# Interface mutations in a minibinder against a nuclear transport factor 2 family protein

Target, a nuclear transport factor 2 family protein from Actinomycetes: MTAVATEADARVQESVRRFVAYCETGATEGLFAPDVFADITLPHWRIHVQGAEALISAKNGMHPPGGRTRVEKVLAGPTGYTLKVEERWEDGGQQWYCREAFLVDLDDEGRVTELSVYCTGDWDEALVARHGEAVSLLRP

Starting binder, 87 residues: MLSREEVKKKSADLMAKMMRKAARSLMAAGDEDAAKEAFNIYLALFKMDMESRLKNAIALFEKYGDPDSEDMKELKELYAEYRKNYS

A model of the two together, with the target as the first chain:
């Protein structure tokens, strides 16, 4: 059903595609406005980042590109969206895991201008294993 | 000879790798305050011009990272090449 599809919906769909591609490959084309602002909340730590170069550097300083990003949910709005993901990547000889929620505002060109990030923190292989032994998830 | 753009990209990739290693090592040692401080310094480097950025990245990772790593050797080589060609 596309009777209510809008230009805003198209901007959201393209931005989500670019965001996921960024997480998986490091590609940044058209994703961030140059003056983007990010408010990033991690376990016990909160970071503000101003500007696209700084934001890309912040992300790469935490997670290398080249992992897998599973989209759990997208909630689209007229000026942006919420995106829930699972990320898995290899770094330092082991596999890493996290879940994140992103609250995203877009400009008229579909570039991200504001970003709020809530991250579970990065789980190493030992934590993933301990959790799997201690907790049975009702849904995969 | 690397172009200015190639130096910028290569240095950003190398610094990001070194930052991840430093943060993990500090966190494994239980030094969360140092990891946070190192990361704040790391982010501030990207506001600097390329010469200052490379110089201060070396200082950052000498203090919080592994000064004898292959990555540090590569970073120092990149800084020396940049000064030779563009300073």
């Amino acid at each position: 059903m596309t009777a209510v599809a809008t230009e805003a919906d198209a901007r959201v769909q393209e931005s989500v595609r670019r965001f996921v591609a960024y997480c998986e490959t490091g590609a940044t084309e058209g994703l961030f406005a140059p003056d983007v602002f990010a408010d990033i909340t991690l376990p016990h730590w909160r970071i503000h980042v101003q500007g696209a170069e700084a934001l890309i550097s912040a992300k790469n300083g935490m997670h290398p590109p080249g992992g897998r990003t599973r989209v759990e949910k997208v909630l689209a709005g007229p000026t942006g969206y919420t995106l829930k993901v699972e990320e898995r990547w290899e770094d330092g000889g082991q596999q890493w895991y996290c879940r994140e929620a992103f609250l995203v505002d877009l400009d008229d060109e579909g570039r991200v201008t504001e970003l709020s990030v809530y991250c579970t923190g990065d789980w190493d292989e030992a934590l993933v294993a301990r959790h799997g032994e201690a907790v049975s998830l009702l849904r995969p | 000879m690397l172009s200015r753009e190639e130096v910028k990209k290569k240095s950003a990739d190398l610094m990001a790798k070194m930052m991840r290693k430093a943060a993990r090592s500090l966190m494994a040692a239980g030094d969360e305050d140092a990891a946070k401080e190192a990361f704040n310094i790391y982010l501030a480097l990207f506001k600097m011009d390329m010469e200052s950025r490379l110089k201060n990245a070396i200082a950052l990772f000498e203090k919080y990272g592994d000064p004898d790593s292959e990555d540090m050797k590569e970073l120092k080589e990149l800084y020396a090449e940049y000064r030779k060609n563009y300073s």

The site centres on a target helix bearing Glu53, Ala54, Ser57, Ala58, Asn60, Gly61 and Met62. It is flanked by His44, Trp45 and Ile47, and by a patch comprising His63, Pro64, Asp91, Gly92 and Trp96. The binder's second helix lays Phe39, Tyr42, Leu43 and Phe46 along the target helix. Binder Arg20 and Arg24 form salt bridges with target Asp91, while binder Lys8 and Arg53 pair with target Glu53.

All structures and binding effects described here are computed, not measured. Mutations refer to the binder, and each mutant is built from and compared with the template, the best design up to that point.

## Target Asn60 and the His44–Trp45 edge

Checked in silico, p.Ala16Val with p.Glu32Gly looks like a large downgrade. In the template, binder Ala16 rests against target Asn60 and binder Glu32 grazes target His44, but the mutant cannot be placed reliably. Valine may crowd the interface, or glycine may loosen the second helix.

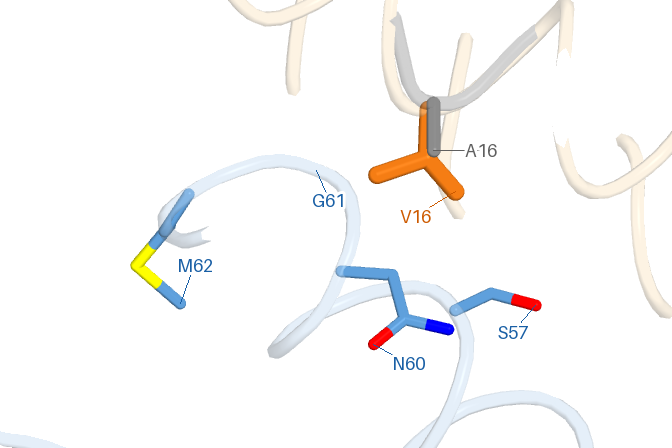
Mutation p.Ala16Val overlaid on the template's pose, with the old side chain gray, the new one orange, and target Ser57, Asn60, Gly61 and Met62 blue. Only one of the repeated predictions is pictured each time, with dashes for its possible hydrogen bonds; a bond that most other predictions lack is treated as absent in the text.

The p.Glu32Tyr mutant is predicted to engage the target about as strongly as the template does. The new ring lies against target His44, but binder Lys36 loses its hydrogen bond to that residue's backbone. Gain and loss may cancel, and the mutation is not kept.

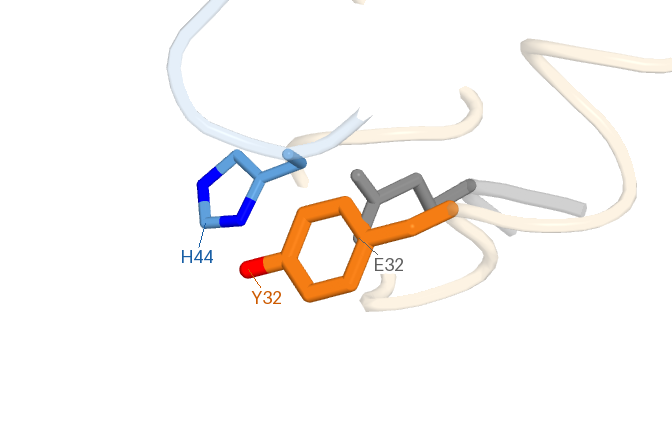
Mutation p.Glu32Tyr beside target His44.

For p.Lys36Met with p.Phe46Leu, the takeaway is that predicted binding deteriorates. Methionine touches target Trp45 and Ile47 but lacks the amine to hydrogen-bond to the His44 backbone. Leucine keeps target Ser57 and exchanges Glu53 for Ala54. Binder Met19 gains contact with target Gly61, while binder Phe39 loses target Trp45. The missing hydrogen bond is one plausible cost among these changes.

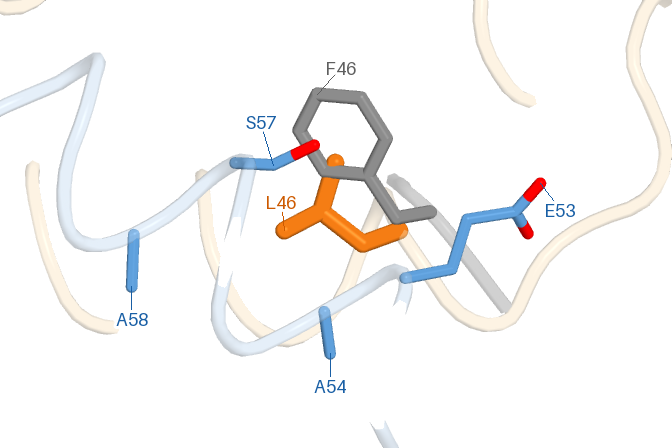
Mutation p.Phe46Leu with target Glu53, Ala54, Ser57 and Ala58.

Relative to the template, p.Ala35Tyr makes a better predicted binder. The alanine, on the second helix, scarcely reaches target Trp45, whereas tyrosine packs against it, and binder Met19 also gains contact with target Gly61. The larger aromatic side chain probably covers indole surface that a methyl group leaves exposed. This mutant becomes the template.

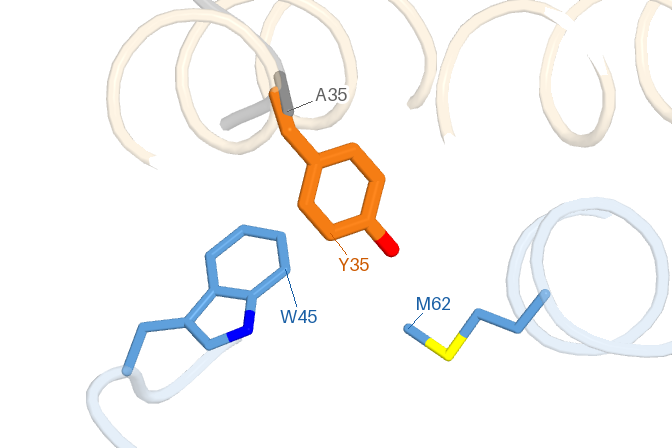
Mutation p.Ala35Tyr with target Trp45 and Met62.

Checked in silico on the new template, p.Glu32Tyr looks like a downgrade. Glutamate brushes target His44, but tyrosine now finds no stable partner, and binder Phe46 loses contact with target Glu53. Binder Tyr35, one helical turn away, may restrict the second ring, which would explain why the same mutation is neutral alongside alanine.

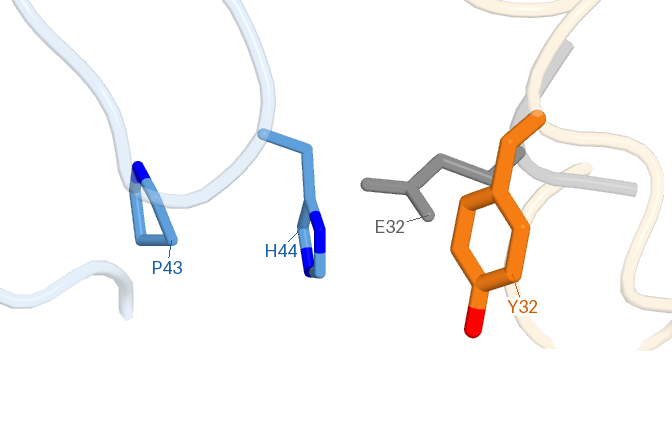
Mutation p.Glu32Tyr with target Pro43 and His44.

## The acidic residues Asp91 and Glu53 of the target

The mutant carrying p.Arg24Lys and p.Arg53His is predicted to engage the target far less strongly than the template does. Lysine retains the salt bridge to target Asp91 and contact with Trp96 but no longer meets Gly92. Histidine, shorter than arginine and mostly uncharged, gives up the third helix's salt bridge to target Glu53, which also loses contact with binder Phe46. Either mutation could be responsible.

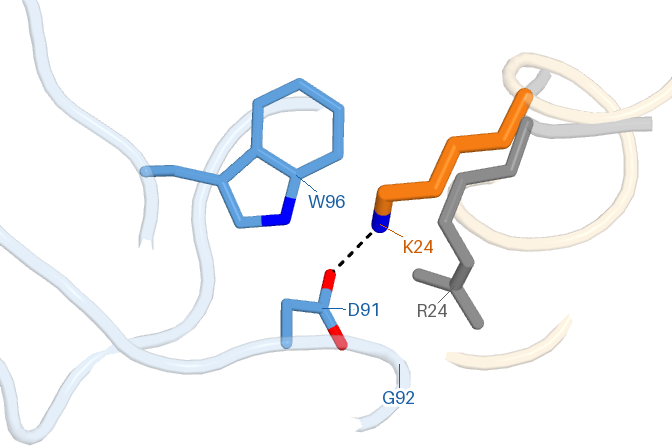
Mutation p.Arg24Lys with target Asp91, Gly92 and Trp96.

With p.Leu43Met and p.Arg53Ile, modelled binding deteriorates sharply. The template's Leu43 sits on target Ala58 and its Arg53 pairs with target Glu53, whereas the mutant yields no dependable complex. Isoleucine cannot form that ion pair, although the more flexible methionine may also contribute.

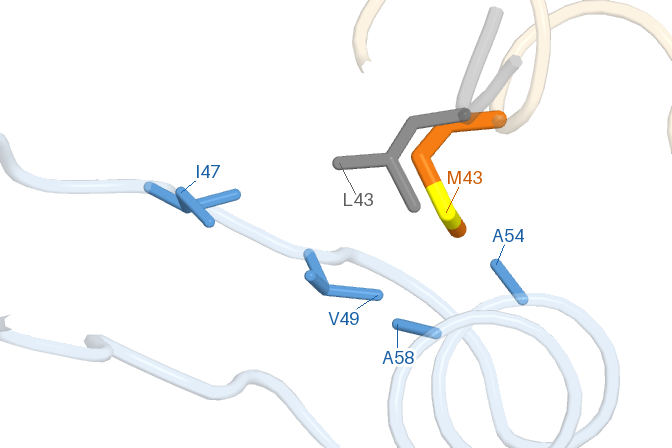
Mutation p.Leu43Met with target Ile47, Val49, Ala54 and Ala58.

Relative to the template, p.Arg20Glu makes a much poorer predicted binder. From the first helix, binder Arg20 hydrogen-bonds to the backbone of target Asn60, runs along Gly61 through Pro64 and pairs with Asp91. The mutant's placement is uncertain, but the shorter, negative glutamate would be expected to cover less of this surface and to repel the aspartate.

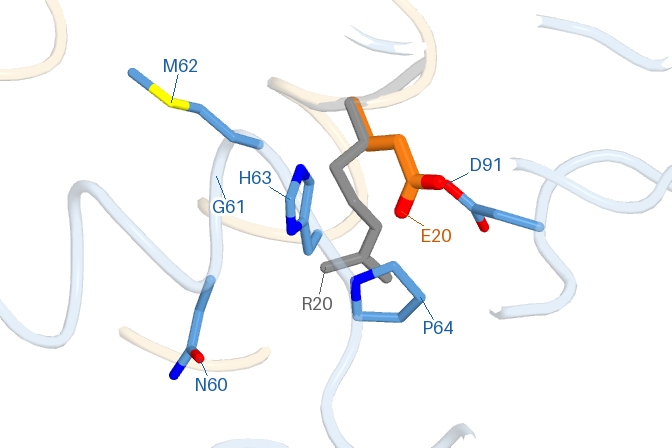
Mutation p.Arg20Glu overlaid on the template's pose, with target Asn60 through Pro64 and Asp91.

In silico, p.Arg20Tyr with p.Arg53Pro looks like a severe downgrade. The pair removes salt bridges to both target Asp91 and Glu53, and no reliable arrangement emerges. Proline may additionally disrupt the binder's third helix.

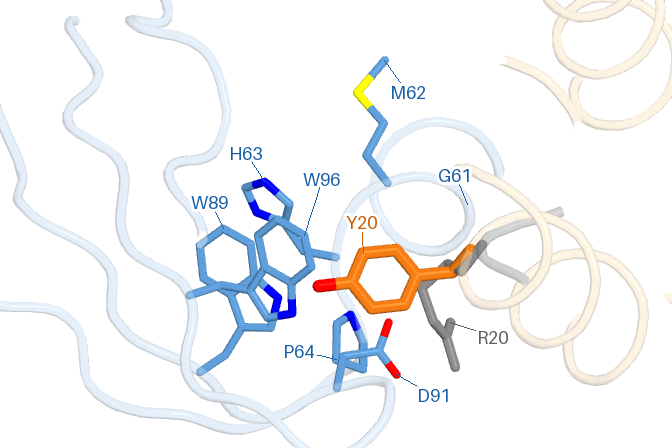
Mutation p.Arg20Tyr overlaid on the template's pose, with target Gly61 through Pro64, Trp89, Asp91 and Trp96.

The mutant combining p.Arg24Thr and p.Lys36Glu is expected to engage the target much more weakly than the template does. Threonine loses the salt bridge to target Asp91 and the contact with Gly92, and only skims Trp96. Glutamate still lies on target Trp45 but cannot donate the hydrogen bond to the His44 backbone. Both flanks thus lose a polar link, and both losses may matter.

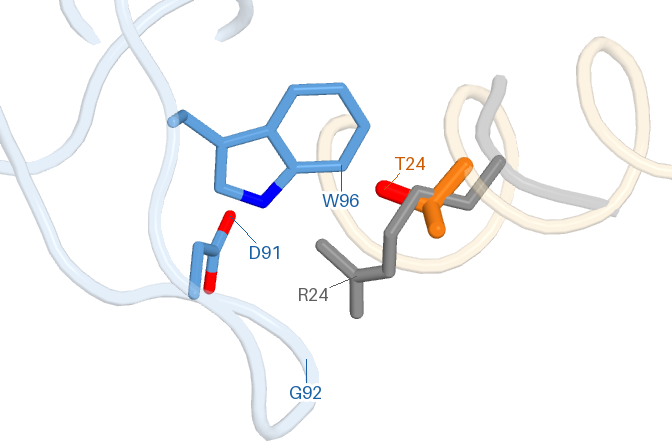
Mutation p.Arg24Thr with target Asp91, Gly92 and Trp96.

The takeaway for p.Lys8Trp with p.Lys36Arg is that computed binding deteriorates. On the first helix, tryptophan replaces the salt bridge to target Glu53 with a hydrogen bond and packing, and binder Phe46 loses contact with that glutamate. Arginine keeps target Trp45 but misses the His44 backbone, so positive charge alone does not appear to secure that hydrogen bond.

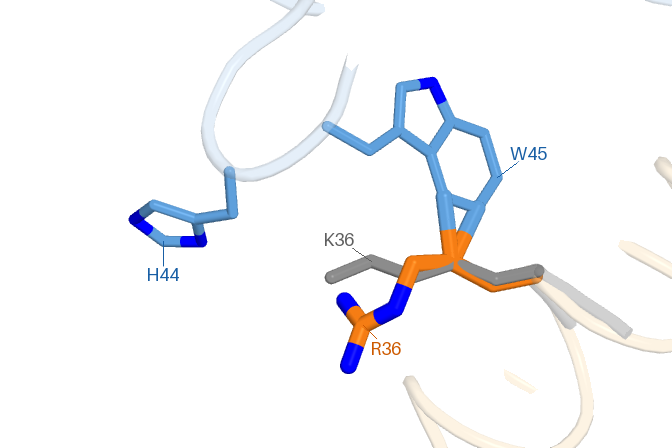
Mutation p.Lys36Arg with target His44 and Trp45.

## The central target helix and its adjoining loop

Relative to the template, p.Ala34Lys with p.Phe46Val makes a better predicted binder. Binder position 34 has no persistent target contact before or after. Valine keeps target Glu53 and trades Ser57 for Ala54, while binder Tyr42 gains a further hydrogen bond to target Ser57. Removing the phenyl ring may give that tyrosine room, although the earlier leucine mutant shows no such gain and an indirect effect of the lysine cannot be excluded. Both mutations join p.Ala35Tyr in the template.

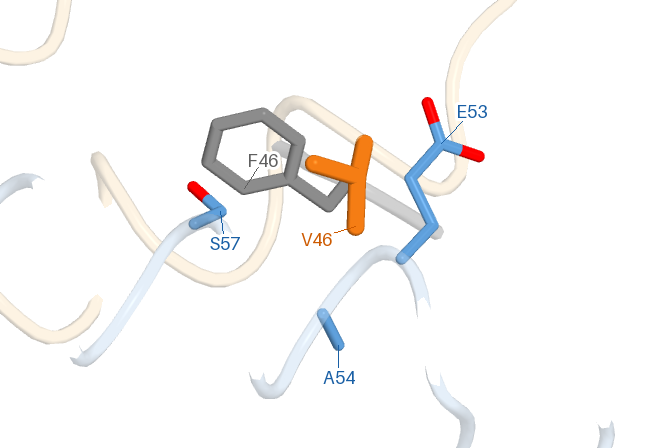
Mutation p.Phe46Val with target Glu53, Ala54 and Ser57.

Checked in silico, p.Ala16Asn with p.Arg24Lys looks like a large downgrade. Asparagine still touches target Asn60, and lysine keeps the target Asp91 salt bridge and Trp96 contact but stops packing against Asp91 and Gly92. Binder Met19 and Phe39 both lose target Gly61. Extra bulk at binder position 16 may push the helices apart, or lysine may fit less closely than arginine.

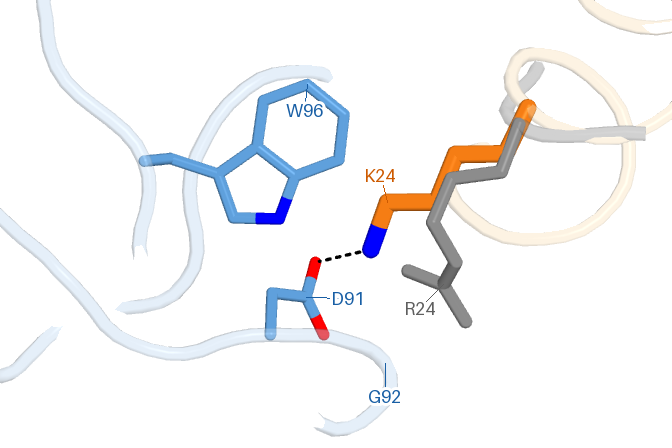
Mutation p.Arg24Lys beside target Asp91, Gly92 and Trp96.

The p.Arg20Tyr single mutant is predicted to engage the target far less strongly than the template does. No trustworthy pose is found even with binder Arg53 intact. A rigid, neutral ring apparently cannot replace an arginine that reaches both the target Asn60 backbone and Asp91.

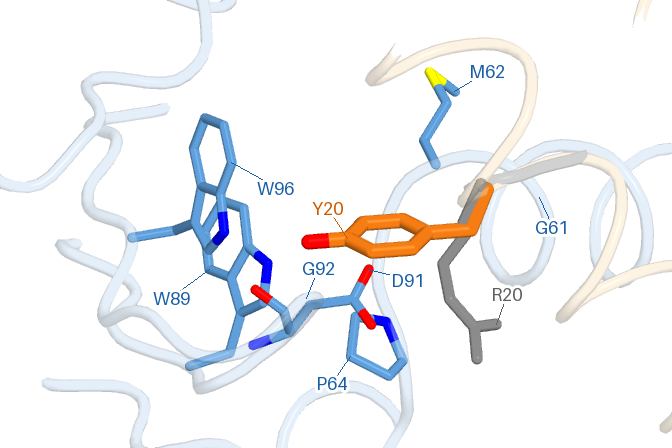
Mutation p.Arg20Tyr overlaid on the template's pose, with target residues including Met62, Pro64, Trp89 and Asp91.

With p.Tyr42Thr, modelled binding deteriorates greatly. The tyrosine hydrogen-bonds to target Ser57 and lies over Ser57 and Gly61, whereas threonine makes no lasting contact. Binder Met19 also loses target Gly61, and binder Arg24 loses target Gly92. Glycine leaves a flat patch on a helix that suits a ring, and threonine is probably too short to reach it.

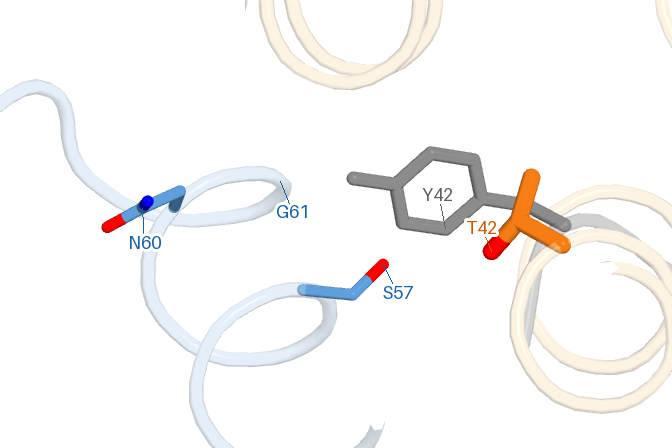
Mutation p.Tyr42Thr with target Ser57, Asn60 and Gly61.

Relative to the template, p.Arg20Tyr with p.Tyr42Trp makes a far poorer predicted binder. The complex is too uncertain to assign new contacts. Tryptophan lacks the hydroxyl that tyrosine offers target Ser57, but p.Arg20Tyr is so damaging alone that tryptophan cannot be judged here.

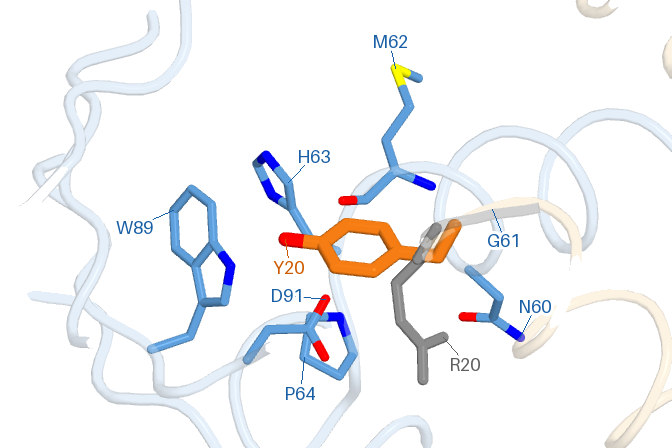
Mutation p.Arg20Tyr overlaid on the template's pose, with target Asn60 through Pro64, Trp89 and Asp91.

In silico, p.Arg20Gln with p.Leu43Trp looks like a severe downgrade. The mutant has no well-defined position on the target. Glutamine can form hydrogen bonds but offers no charge to target Asp91, and tryptophan may be too large for the space leucine occupies against target Ala58.

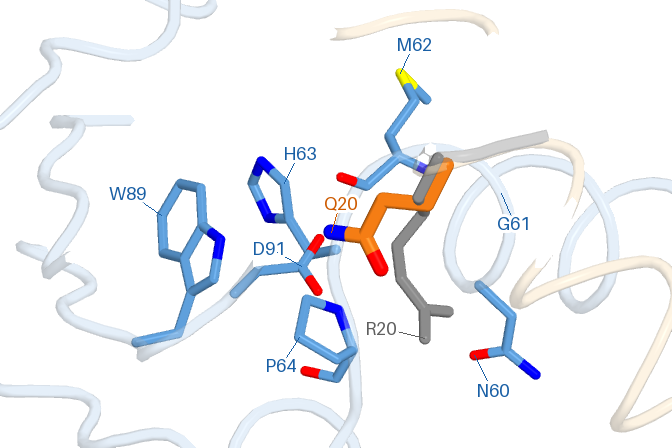
Mutation p.Arg20Gln overlaid on the template's pose, with target Asn60 through Pro64, Trp89 and Asp91.

## The interface as a whole

The best design carries p.Ala34Lys, p.Ala35Tyr and p.Phe46Val. Its interface is modelled with confidence, and it is predicted to bind far better than the starting binder.

Final binder: MLSREEVKKKSADLMAKMMRKAARSLMAAGDEDKYKEAFNIYLALVKMDMESRLKNAIALFEKYGDPDSEDMKELKELYAEYRKNYS

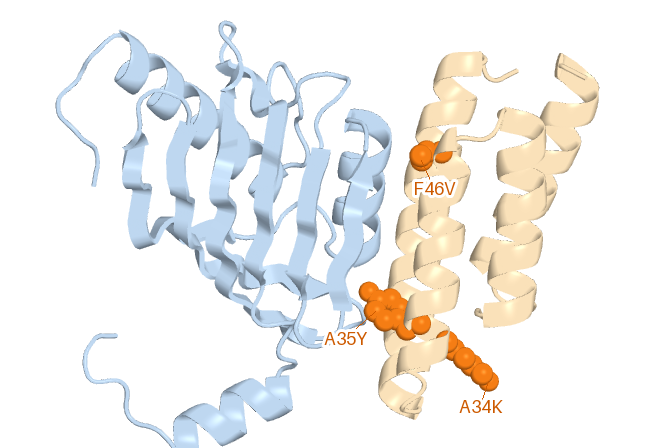
The final complex, with the target pale blue, the binder pale orange and the side chains that differ from the start as orange spheres.

The predictions favor an aromatic and aliphatic centre bordered by positive charges. Single mutants give the clearest support to three binder residues: Arg20, spanning the target Asn60 backbone and Asp91; Tyr42, covering target Ser57 and Gly61; and Tyr35, against target Trp45. Binder Phe39, which is never varied, and Leu43 complete the hydrophobic centre around target Ala58.

Less directly, double mutants favor binder Arg24 at target Asp91 and Trp96, binder Lys8 and Arg53 at target Glu53, and binder Lys36 at the target His44 backbone. They also favor a small Ala16 in the binder, and a compact Val46 in combination with Lys34. The predictions argue against neutralizing or reversing the binder's interfacial positive charges, shortening its Tyr42, or placing tyrosine at its position 32 once Tyr35 is present.